The starting design is a nanobody modelled against adenylate kinase from Chromohalobacter salexigens.

Target sequence: MRLILLGAPGAGKGTQAQFICERFDIPQISTGDMLRAAVKEGSELGLKVKEIMNSGGLVSDDIIIALVKERIAQPDCANGFLFDGFPRTIPQADAMKEANVKLDHVLEVAVDDEEIVTRLAGRRVHPGSGRVYHVDYNPPKEEGKDDVTGEALIQRDDDREATVRNRLSVYHEQTEPLVQYYREWAQQDPQTAPAYHRVEGTGSVEAIRQQVLTALEG

Starting nanobody: QGQLVESGGGLVQPGGSLRLSCADAGDNFGDYSMAWYRQAPGKERELVARIFLLGDTNYADFVKGRFTISRDNAKSTLYLQMNSLKPEDTAMYYCARFSGYGFGDSAPIYWGQGTRVTVSA

Co-folded model of the target and the binder:
């Protein structure tokens, strides 16, 4: 099970990523952790990355893909892996394809912008515990107060509607082209492309999970 | 711009200190290189300090040991500790997140809205 997870902020990707990794016994690959490990081990690629950083340079896509190939060859990737937040650009996606990094699935968790705004703008958090409420979908027993402590709930600054809409604008400009990239590849060359799946990120976590299982196991 | 929120700016006397914070609401904070930039009125935006996703740091020459960049990946927050402030440090300070794996002219940069620092007697 070798997959890429795509979707806008607030689409519920993190919950599904954790479920997928547990269900299929695969690691979620952090590119930062991958780079840190390569440098710590003192590999040829890790030392090259260290030299580039000391000069204040940009690590090339070729080097990143080589490190990805080293990472996915590790024993914990024997059942596959999950990428979230990688590739970050069309050139990186091209470089993965050209380097023959095999993928089985690309999974998009799709939610329209207005639904994401509703989810995030209605979110309320108890700072001390991290408990999360929603004014409409999961309200506290008493408005503005945590059910356990009675302490005040807050709206995070990044959950305010204007901030959420700016985040969605950044997503549409910079990340959504990757959705189009993999969808078009699957349509044009299904023999070589990973299977592309779009699941609706609306509804309960369990309903979304069932769509994910159907896509990945069907 | 909507993903990075700077705070901690203000008015301070010469020789004073400020600690700037930048909250990153985006995913995977620890996978990104980050920087602080500043822009004085009528001037171009200039690098102050940068911190690579691996933790290595680099400072503009004018910092001369007065500022320290740091990050807390668990809190998705970037910091700039500014000591021994001078009137020439007066500027709008911006948090920046790099989409590439390093620092380079071709990598897209996401900017915050900025926090103002004013150093005057």
């Amino acid at each position: 099970m070798r997959l890429i997870l795509l979707g806008a902020p607030g689409a519920g990707k993190g919950t599904q990523a954790q479920f997928i990794c547990e269900r299929f016994d695969i690691p979620q690959i952090s590119t930062g952790d991958m780079l840190r490990a390569a440098v710590k081990e003192g590999s040829e690629l890790g030392l090259k990355v260290k030299e580039i950083m000391n000069s204040g340079g940009l690590v090339s896509d070729d080097i990143i893909i080589a490190l990805v190939k080293e990472r996915i060859a590790q024993p914990d990737c024997a059942n596959g892996f999950l990428f979230d937040g990688f590739p970050r650009t069309i050139p990186q996606a091209d470089a993965m394809k050209e380097a023959n990094v095999k993928l089985d699935h690309v999974l998009e968790v799709a939610v329209d912008d207005e639904e994401i705004v509703t989810r995030l703008a209605g979110r309320r958090v108890h700072p001390g515990s991290g408990r999360v409420y929603h004014v409409d979908y999961n309200p506290p027993k008493e408005e503005g107060k945590d059910d356990v402590t009675g302490e005040a709930l807050i709206q995070r600054d990044d959950d305010r509607e204007a901030t959420v809409r700016n985040r969605l604008s950044v997503y549409h400009e910079q990340t959504e082209p990757l959705v189009q990239y993999y969808r078009e590849w699957a349509q044009q060359d299904p023999q070589t492309a990973p299977a592309y799946h779009r699941v609706e990120g609306t509804g309960s976590v369990e309903a979304i999970r069932q769509q994910v299982l159907t896509a990945l196991e069907g | 711009q909507g993903q990075l929120v700077e705070s901690g700016g203000g008015l301070v006397q010469p020789g004073g200190s400020l600690r700037l914070s930048c909250a990153d609401a985006g995913d995977n904070f620890g996978d990104y290189s980050m920087a602080w930039y500043r822009q004085a009125p009528g001037k171009e935006r200039e690098l102050v300090a940068r911190i690579f996703l691996l933790g290595d740091t680099n400072y503009a020459d004018f910092v001369k040991g007065r500022f320290t960049i740091s990050r807390d990946n668990a809190k998705s927050t970037l910091y700039l500790q500014m000591n021994s402030l001078k009137p020439e440090d007066t500027a709008m300070y911006y948090c920046a997140r790099f989409s590439g794996y390093g620092f380079g002219d071709s990598a897209p940069i996401y900017w915050g809205q900025g926090t103002r620092v004013t150093v005057s007697a």

Residues are numbered sequentially along each chain, not by an antibody scheme. In CDR3, binder Y101 sits among target T31, L35, V59, I64, F86 and R88. CDR2 lies against target L35, R36, V39 and M53, while CDR1 makes mostly polar contacts with target K13, S30, G32, R36 and R88. Every structure and outcome here comes from computation, and none has been measured.

## Position 108

What follows from P to Y at position 108, a CDR3 proline with no lasting hold on the target?

Predicted binding is about the same, so the starting design remains the parent, the best design so far. The tyrosine finds no stable partner either, which probably explains the indifference.

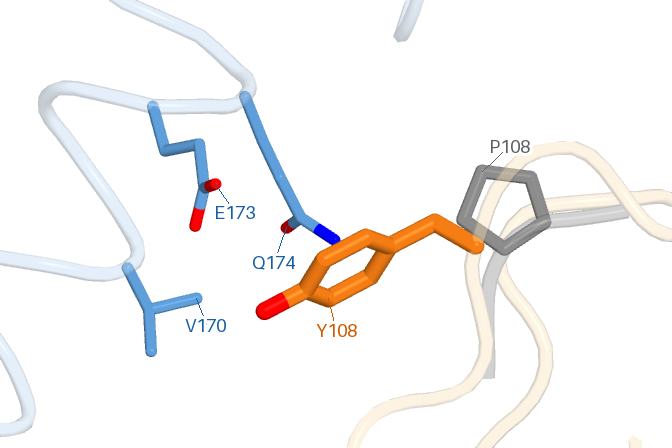
P to Y at position 108, with the old side chain in gray, the new one in orange, and target V170, E173 and Q174 in blue. In every panel, a dashed line is a polar contact in that particular model; a bond that most other predictions lack is treated as absent in the text.

## Position 100

Binder G100 in CDR3 grazes target L58 and R88. What does G to D at position 100 do?

The variant is predicted to bind more weakly and is dropped. An aspartate might seem a natural partner for target R88, but no reliable pose emerges. The loop may need glycine's small size or flexibility here.

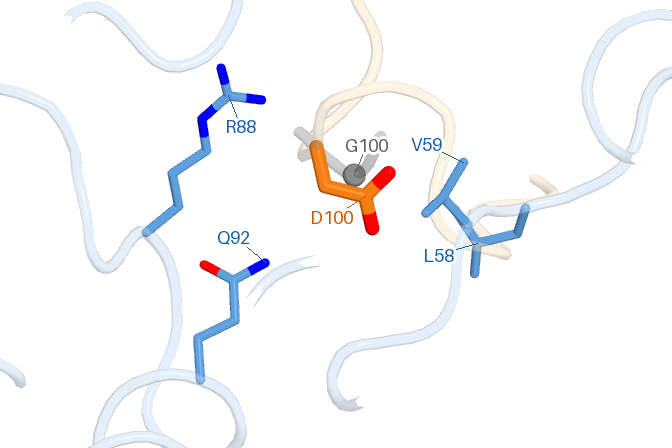
G to D at position 100, laid onto the parent's pose beside target L58, V59, R88 and Q92.

## Positions 30, 32 and 53

Binder G30 and L53 make backbone hydrogen bonds to target R36, with the leucine also touching target L35, and binder Y32 rests on target R88. How do G to V at position 30, Y to F at position 32 and L to T at position 53 fare together?

The calculation disfavors them, and the parent stays. The variant cannot be placed with confidence, and no single mutation can be blamed.

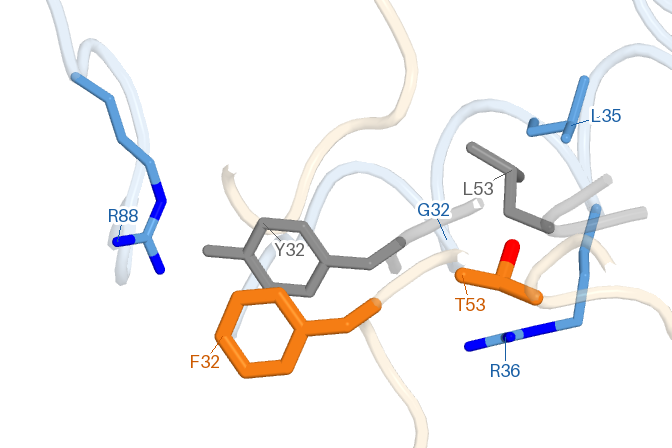
L to T at position 53 and Y to F at position 32, with target G32, L35, R36 and R88.

## Position 102

What about G to V at position 102, where CDR3 brushes target G57 and L58?

Weaker binding is predicted, so glycine is kept. The new pose is uncertain, but a branched side chain could crowd the target loop or distort the turn beside binder Y101.

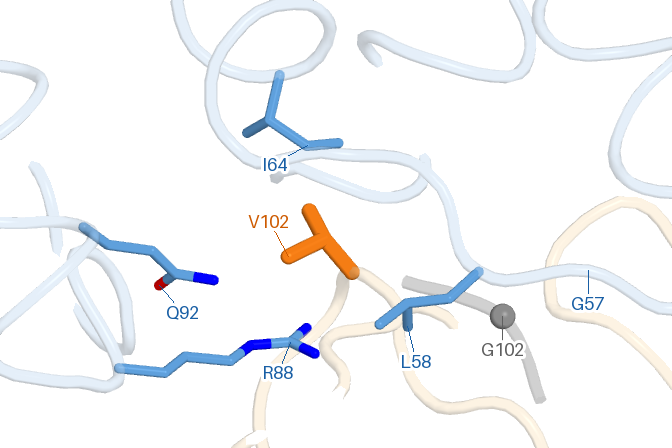
G to V at position 102, laid onto the parent's pose near target G57, L58 and I64.

## Position 30

Binder G30 meets target R36 through its backbone. What is the effect of G to Y at position 30?

The calculation has no clear preference, and the parent is retained. The variant lacks a dependable pose, so this is weak evidence that a ring fits here.

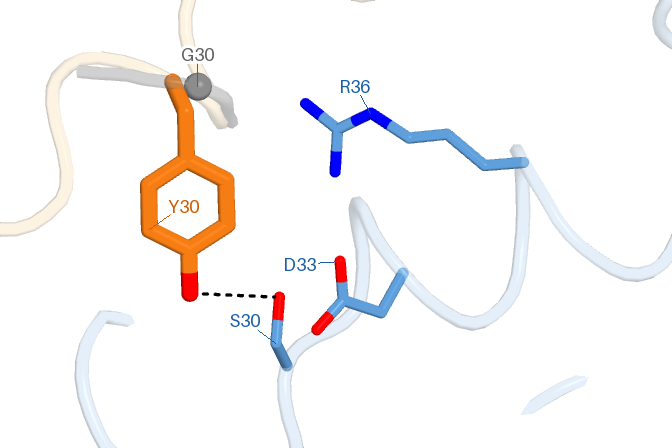
G to Y at position 30, with target S30, D33 and R36.

## Position 52

In CDR2, binder F52 leans on target M53. How does F to N at position 52 compare?

This variant is predicted to bind far more tightly and becomes the parent. The asparagine still touches target M53 and also hydrogen-bonds to its backbone, which a phenyl ring cannot do. The pose shifts: binder V5, N28 and L53 gain packing on target R156, D84 and M53 respectively, while binder Y101 leaves target F86 and binder Y110 leaves target Q174. Both the new bond and the resettling probably contribute.

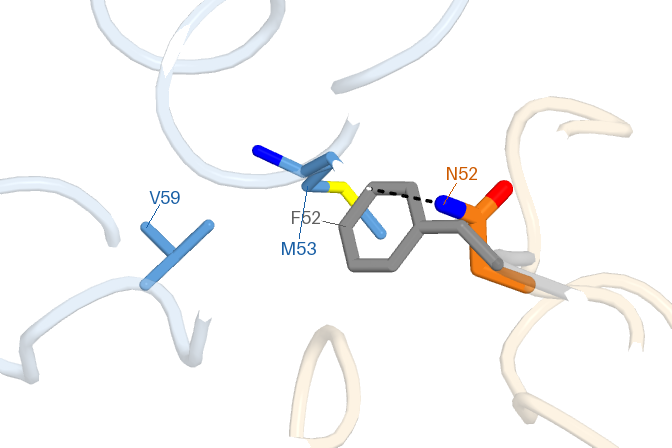
F to N at position 52, with target M53 and V59.

## Positions 28, 101 and 104

Binder N28 now hydrogen-bonds to the backbone of target D84, and binder G104 to that of target G56. Binder Y101 fills its pocket, bonding to target T31 and V59. What comes of N to Y at position 28, Y to N at position 101 and G to L at position 104?

The set is strongly disfavored by the calculation and is discarded. In a shifted pose, binder Y28 hydrogen-bonds to target K13, D84 and G85, and binder L104 meets target L58. Binder N101, however, only skims target R88 and Q92. The emptied pocket plausibly outweighs the gains, though this variant does not isolate it.

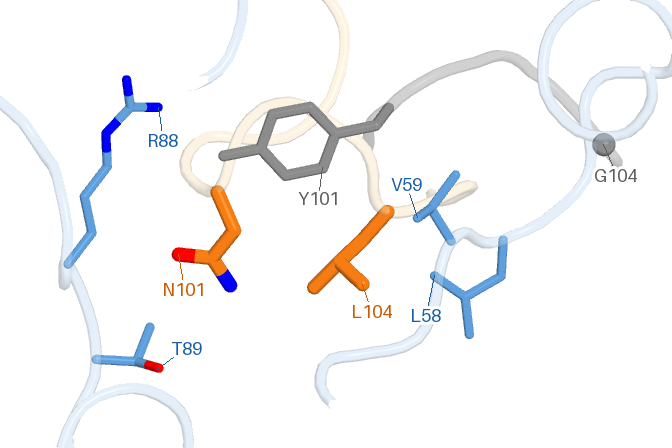
Y to N at position 101 and G to L at position 104, with the parent laid onto the new pose near target L58, V59, R88 and T89.

## Positions 33, 54 and 101

Binder S33 just reaches target M53, binder L54 covers target R36, V39 and M53, and binder Y101 occupies the pocket. What happens with S to K at position 33, L to V at position 54 and Y to V at position 101?

Predicted binding is much weaker, and the parent stands. No trustworthy pose shows why. The shorter valines may lose hydrophobic contact, but the lysine could also be responsible.

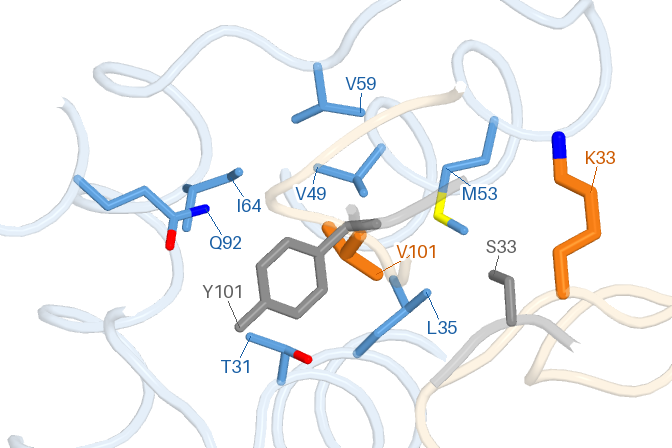
Y to V at position 101 and S to K at position 33, with target T31, L35, M53, V59 and I64.

## Position 32

The ring of binder Y32 lies against target R88. What does Y to L at position 32 bring?

The calculation heavily disfavors it, so tyrosine stays. The pose is unresolved, but an aromatic face can interact with arginine's flat, charged group in a way leucine cannot, which may account for the loss.

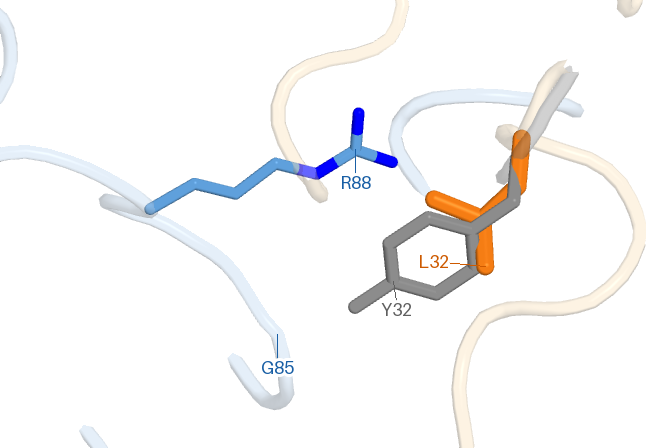
Y to L at position 32, laid onto the parent's pose beside target G85 and R88.

## Position 53

Binder L53 spans target L35 and M53, with a backbone hydrogen bond to target R36. How does L to V at position 53 fare?

It is predicted to bind more weakly and is not kept. Valine retains target R36 and M53 but misses L35, which binder L54 now touches. Binder D31 and N52 lose their hydrogen bonds to target T31 and M53, and binder D56 leaves target N54. Leucine's reach seems to help seat its neighbors.

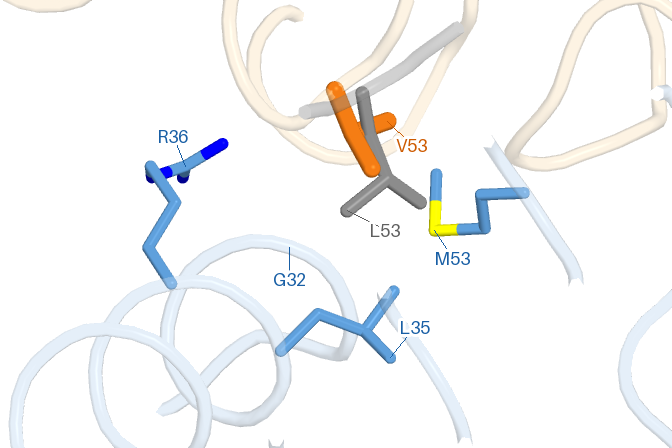
L to V at position 53, with target G32, L35, R36 and M53.

## Positions 100, 102 and 103

The backbones of binder G100 and F103 bond to target R88 and G57 respectively, while binder G102 lightly touches target M53, G57 and L58. What results from G to I at position 100, G to A at position 102 and F to Y at position 103?

Far weaker binding is predicted, leaving the parent in place. There is no convincing pose, and the mutations cannot be separated, but the result agrees with the earlier losses on replacing either glycine.

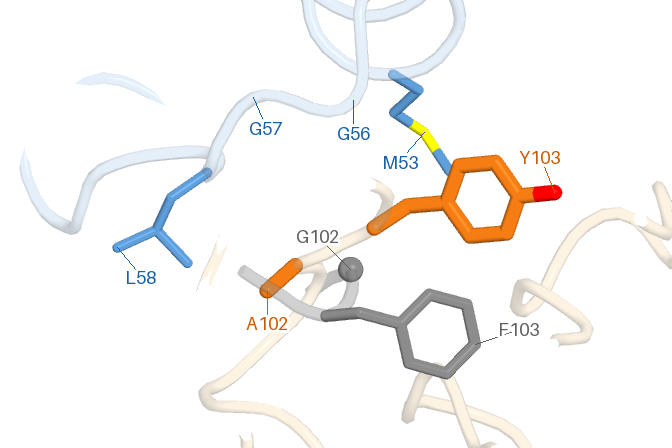
F to Y at position 103 and G to A at position 102, with target M53, G56, G57 and L58.

## Positions 34, 99 and 108

Binder M34 and P108 have no consistent target contact, and binder S99 bonds to target R88 through its backbone. How do M to Y at position 34, S to G at position 99 and P to Y at position 108 act together?

The calculation favors the combination, and all three pass into the new parent. Binder Y34 makes no steady contact, G99 keeps the backbone bond, and Y108 settles on target T89 and P91. As the pose shifts, binder Y101 regains target F86 and binder F103 meets target G56, while binder V5, N28 and G104 give up contacts. Tyrosine at position 108 made no difference alone in the starting design, so any benefit from it may depend on the other changes.

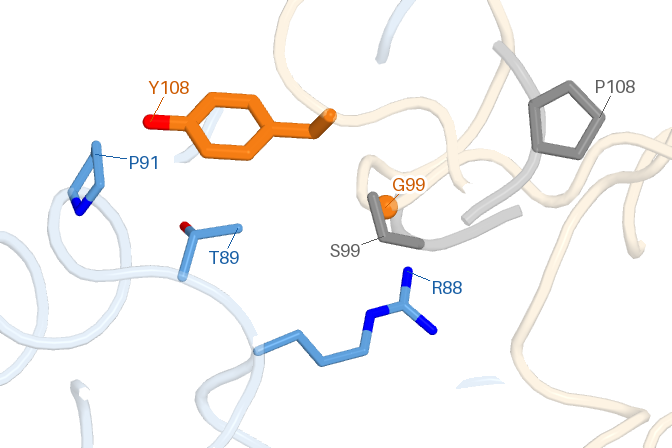
S to G at position 99 and P to Y at position 108, with target R88, T89 and P91.

## Positions 33, 53 and 99

Binder S33 grazes target M53, binder L53 contacts target L35, R36 and M53, and binder G99 bonds to target R88. What about S to Y at position 33, L to Q at position 53 and G to Y at position 99?

The variant is predicted to bind much more weakly and is set aside. Its placement is unreliable. Added bulk or a polar amide on a hydrophobic patch could each be the cause.

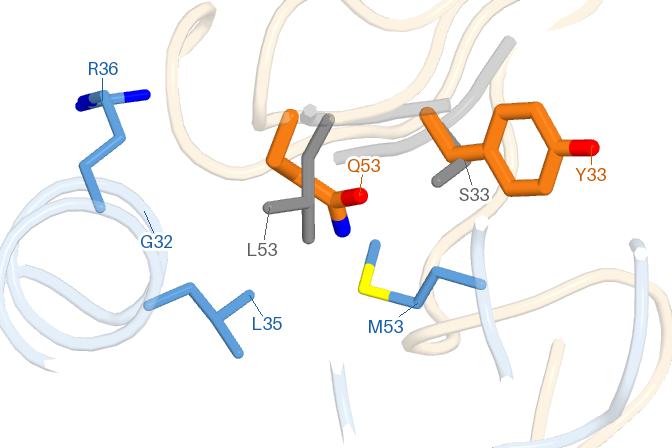
L to Q at position 53 and S to Y at position 33, with target G32, L35, R36 and M53.

## Position 101

Binder Y101 fills its largely hydrophobic pocket and hydrogen-bonds to target T31. What does Y to F at position 101 do?

It is disfavored by the calculation, and tyrosine is retained. Phenylalanine preserves the packing and the backbone bond to target V59, but the bond to target T31 disappears, as does that between binder N52 and target M53. The hydroxyl appears to matter by satisfying a polar spot in the pocket.

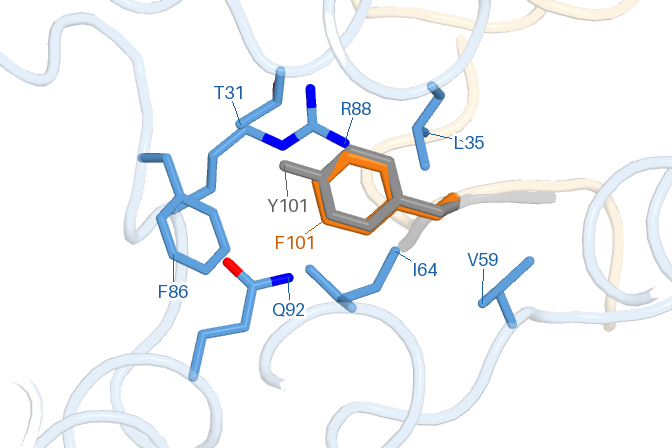
Y to F at position 101, with target T31, L35, V59, I64, F86 and R88.

## Position 106

Binder S106 in CDR3 has no regular target partner. What follows from S to E at position 106?

Predicted binding is essentially unchanged, and the parent stays. The glutamate also finds no partner, so its charge probably faces solvent.

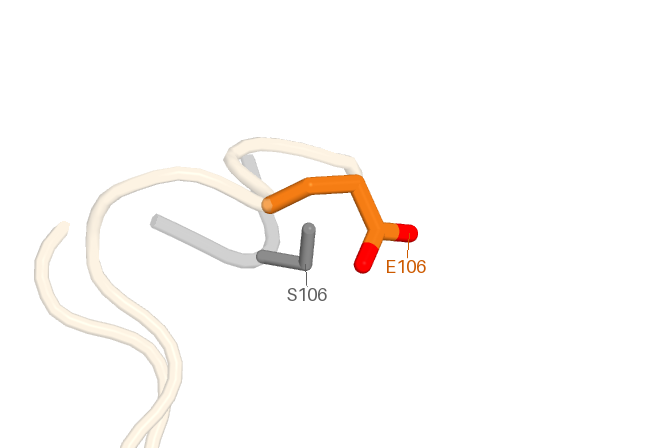
S to E at position 106, with no target residue close enough to draw.

## Position 53 again

With binder L53 resting on target L35 and M53 and bonding to target R36, how does L to F at position 53 compare?

The calculation strongly disfavors it, so leucine remains. Phenylalanine keeps the same partners, though binder N52 loses its hydrogen bond to target M53. The ring may nudge CDR2 out of place, but the contacts do not fully explain so large a loss.

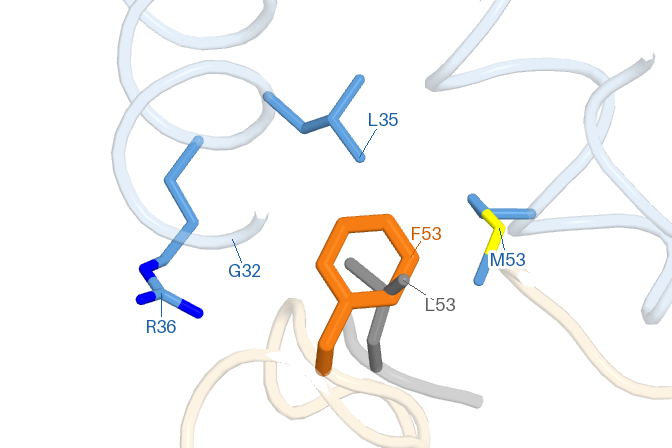
L to F at position 53, with target G32, L35, R36 and M53.

## Position 27

In CDR1, binder D27 forms a salt bridge with target K13 and lies near the like charge of target D84. What is the effect of D to V at position 27?

The variant is predicted to bind more tightly and is carried forward. Valine makes no persistent target contact. Relief from repulsion by target D84 is probably worth more than the lost salt bridge.

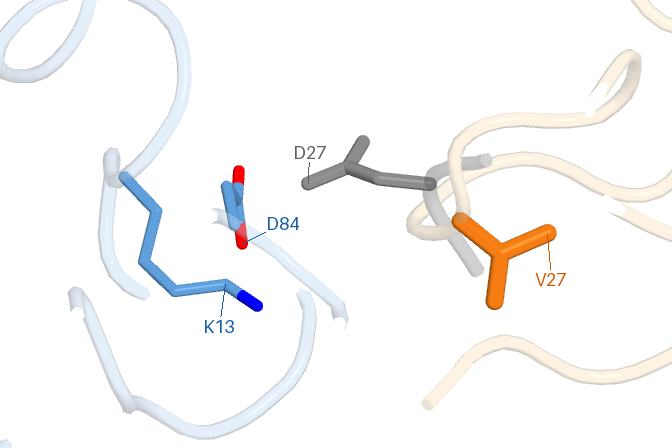
D to V at position 27, with target K13 and D84.

## What this target wants

The best design overall is predicted to bind far more tightly than the start, with a confidently modelled interface. It carries D to V at position 27, M to Y at position 34, F to N at position 52, S to G at position 99 and P to Y at position 108.

Final nanobody: QGQLVESGGGLVQPGGSLRLSCADAGVNFGDYSYAWYRQAPGKERELVARINLLGDTNYADFVKGRFTISRDNAKSTLYLQMNSLKPEDTAMYYCARFGGYGFGDSAYIYWGQGTRVTVSA

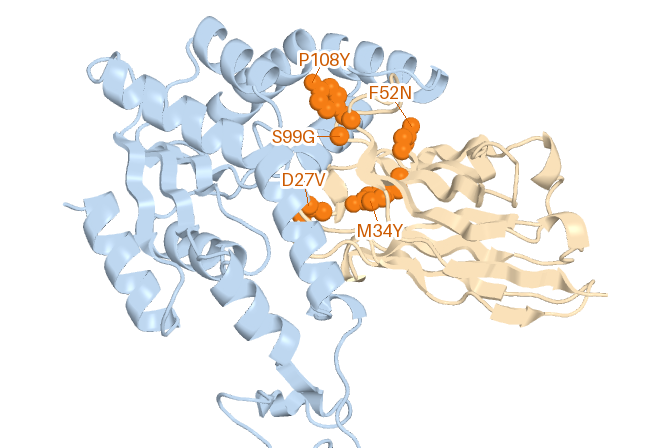
The final complex, with the target in pale blue, the binder in pale orange, and side chains that differ from the start as orange spheres.

In CDR3, the predictions favor tyrosine at binder position 101, with its ring among target L35, V59, I64 and F86 and its hydroxyl at target T31. They favor glycine on either side, in a loop whose backbone pairs with target G57, L58 and V59. In CDR2, they favor asparagine at position 52, bonding to the backbone of target M53, and leucine at position 53 over a smaller valine or larger phenylalanine. In CDR1, they favor an aromatic ring at position 32 against target R88 and an uncharged residue at position 27. Binder Y34, G99 and Y108 are supported only as a group.

The changes to avoid, by these predictions, are shrinking binder Y101 or removing its hydroxyl, adding side chains to its flanking glycines, resizing binder L53, removing the ring of binder Y32, and placing a negative charge beside target D84.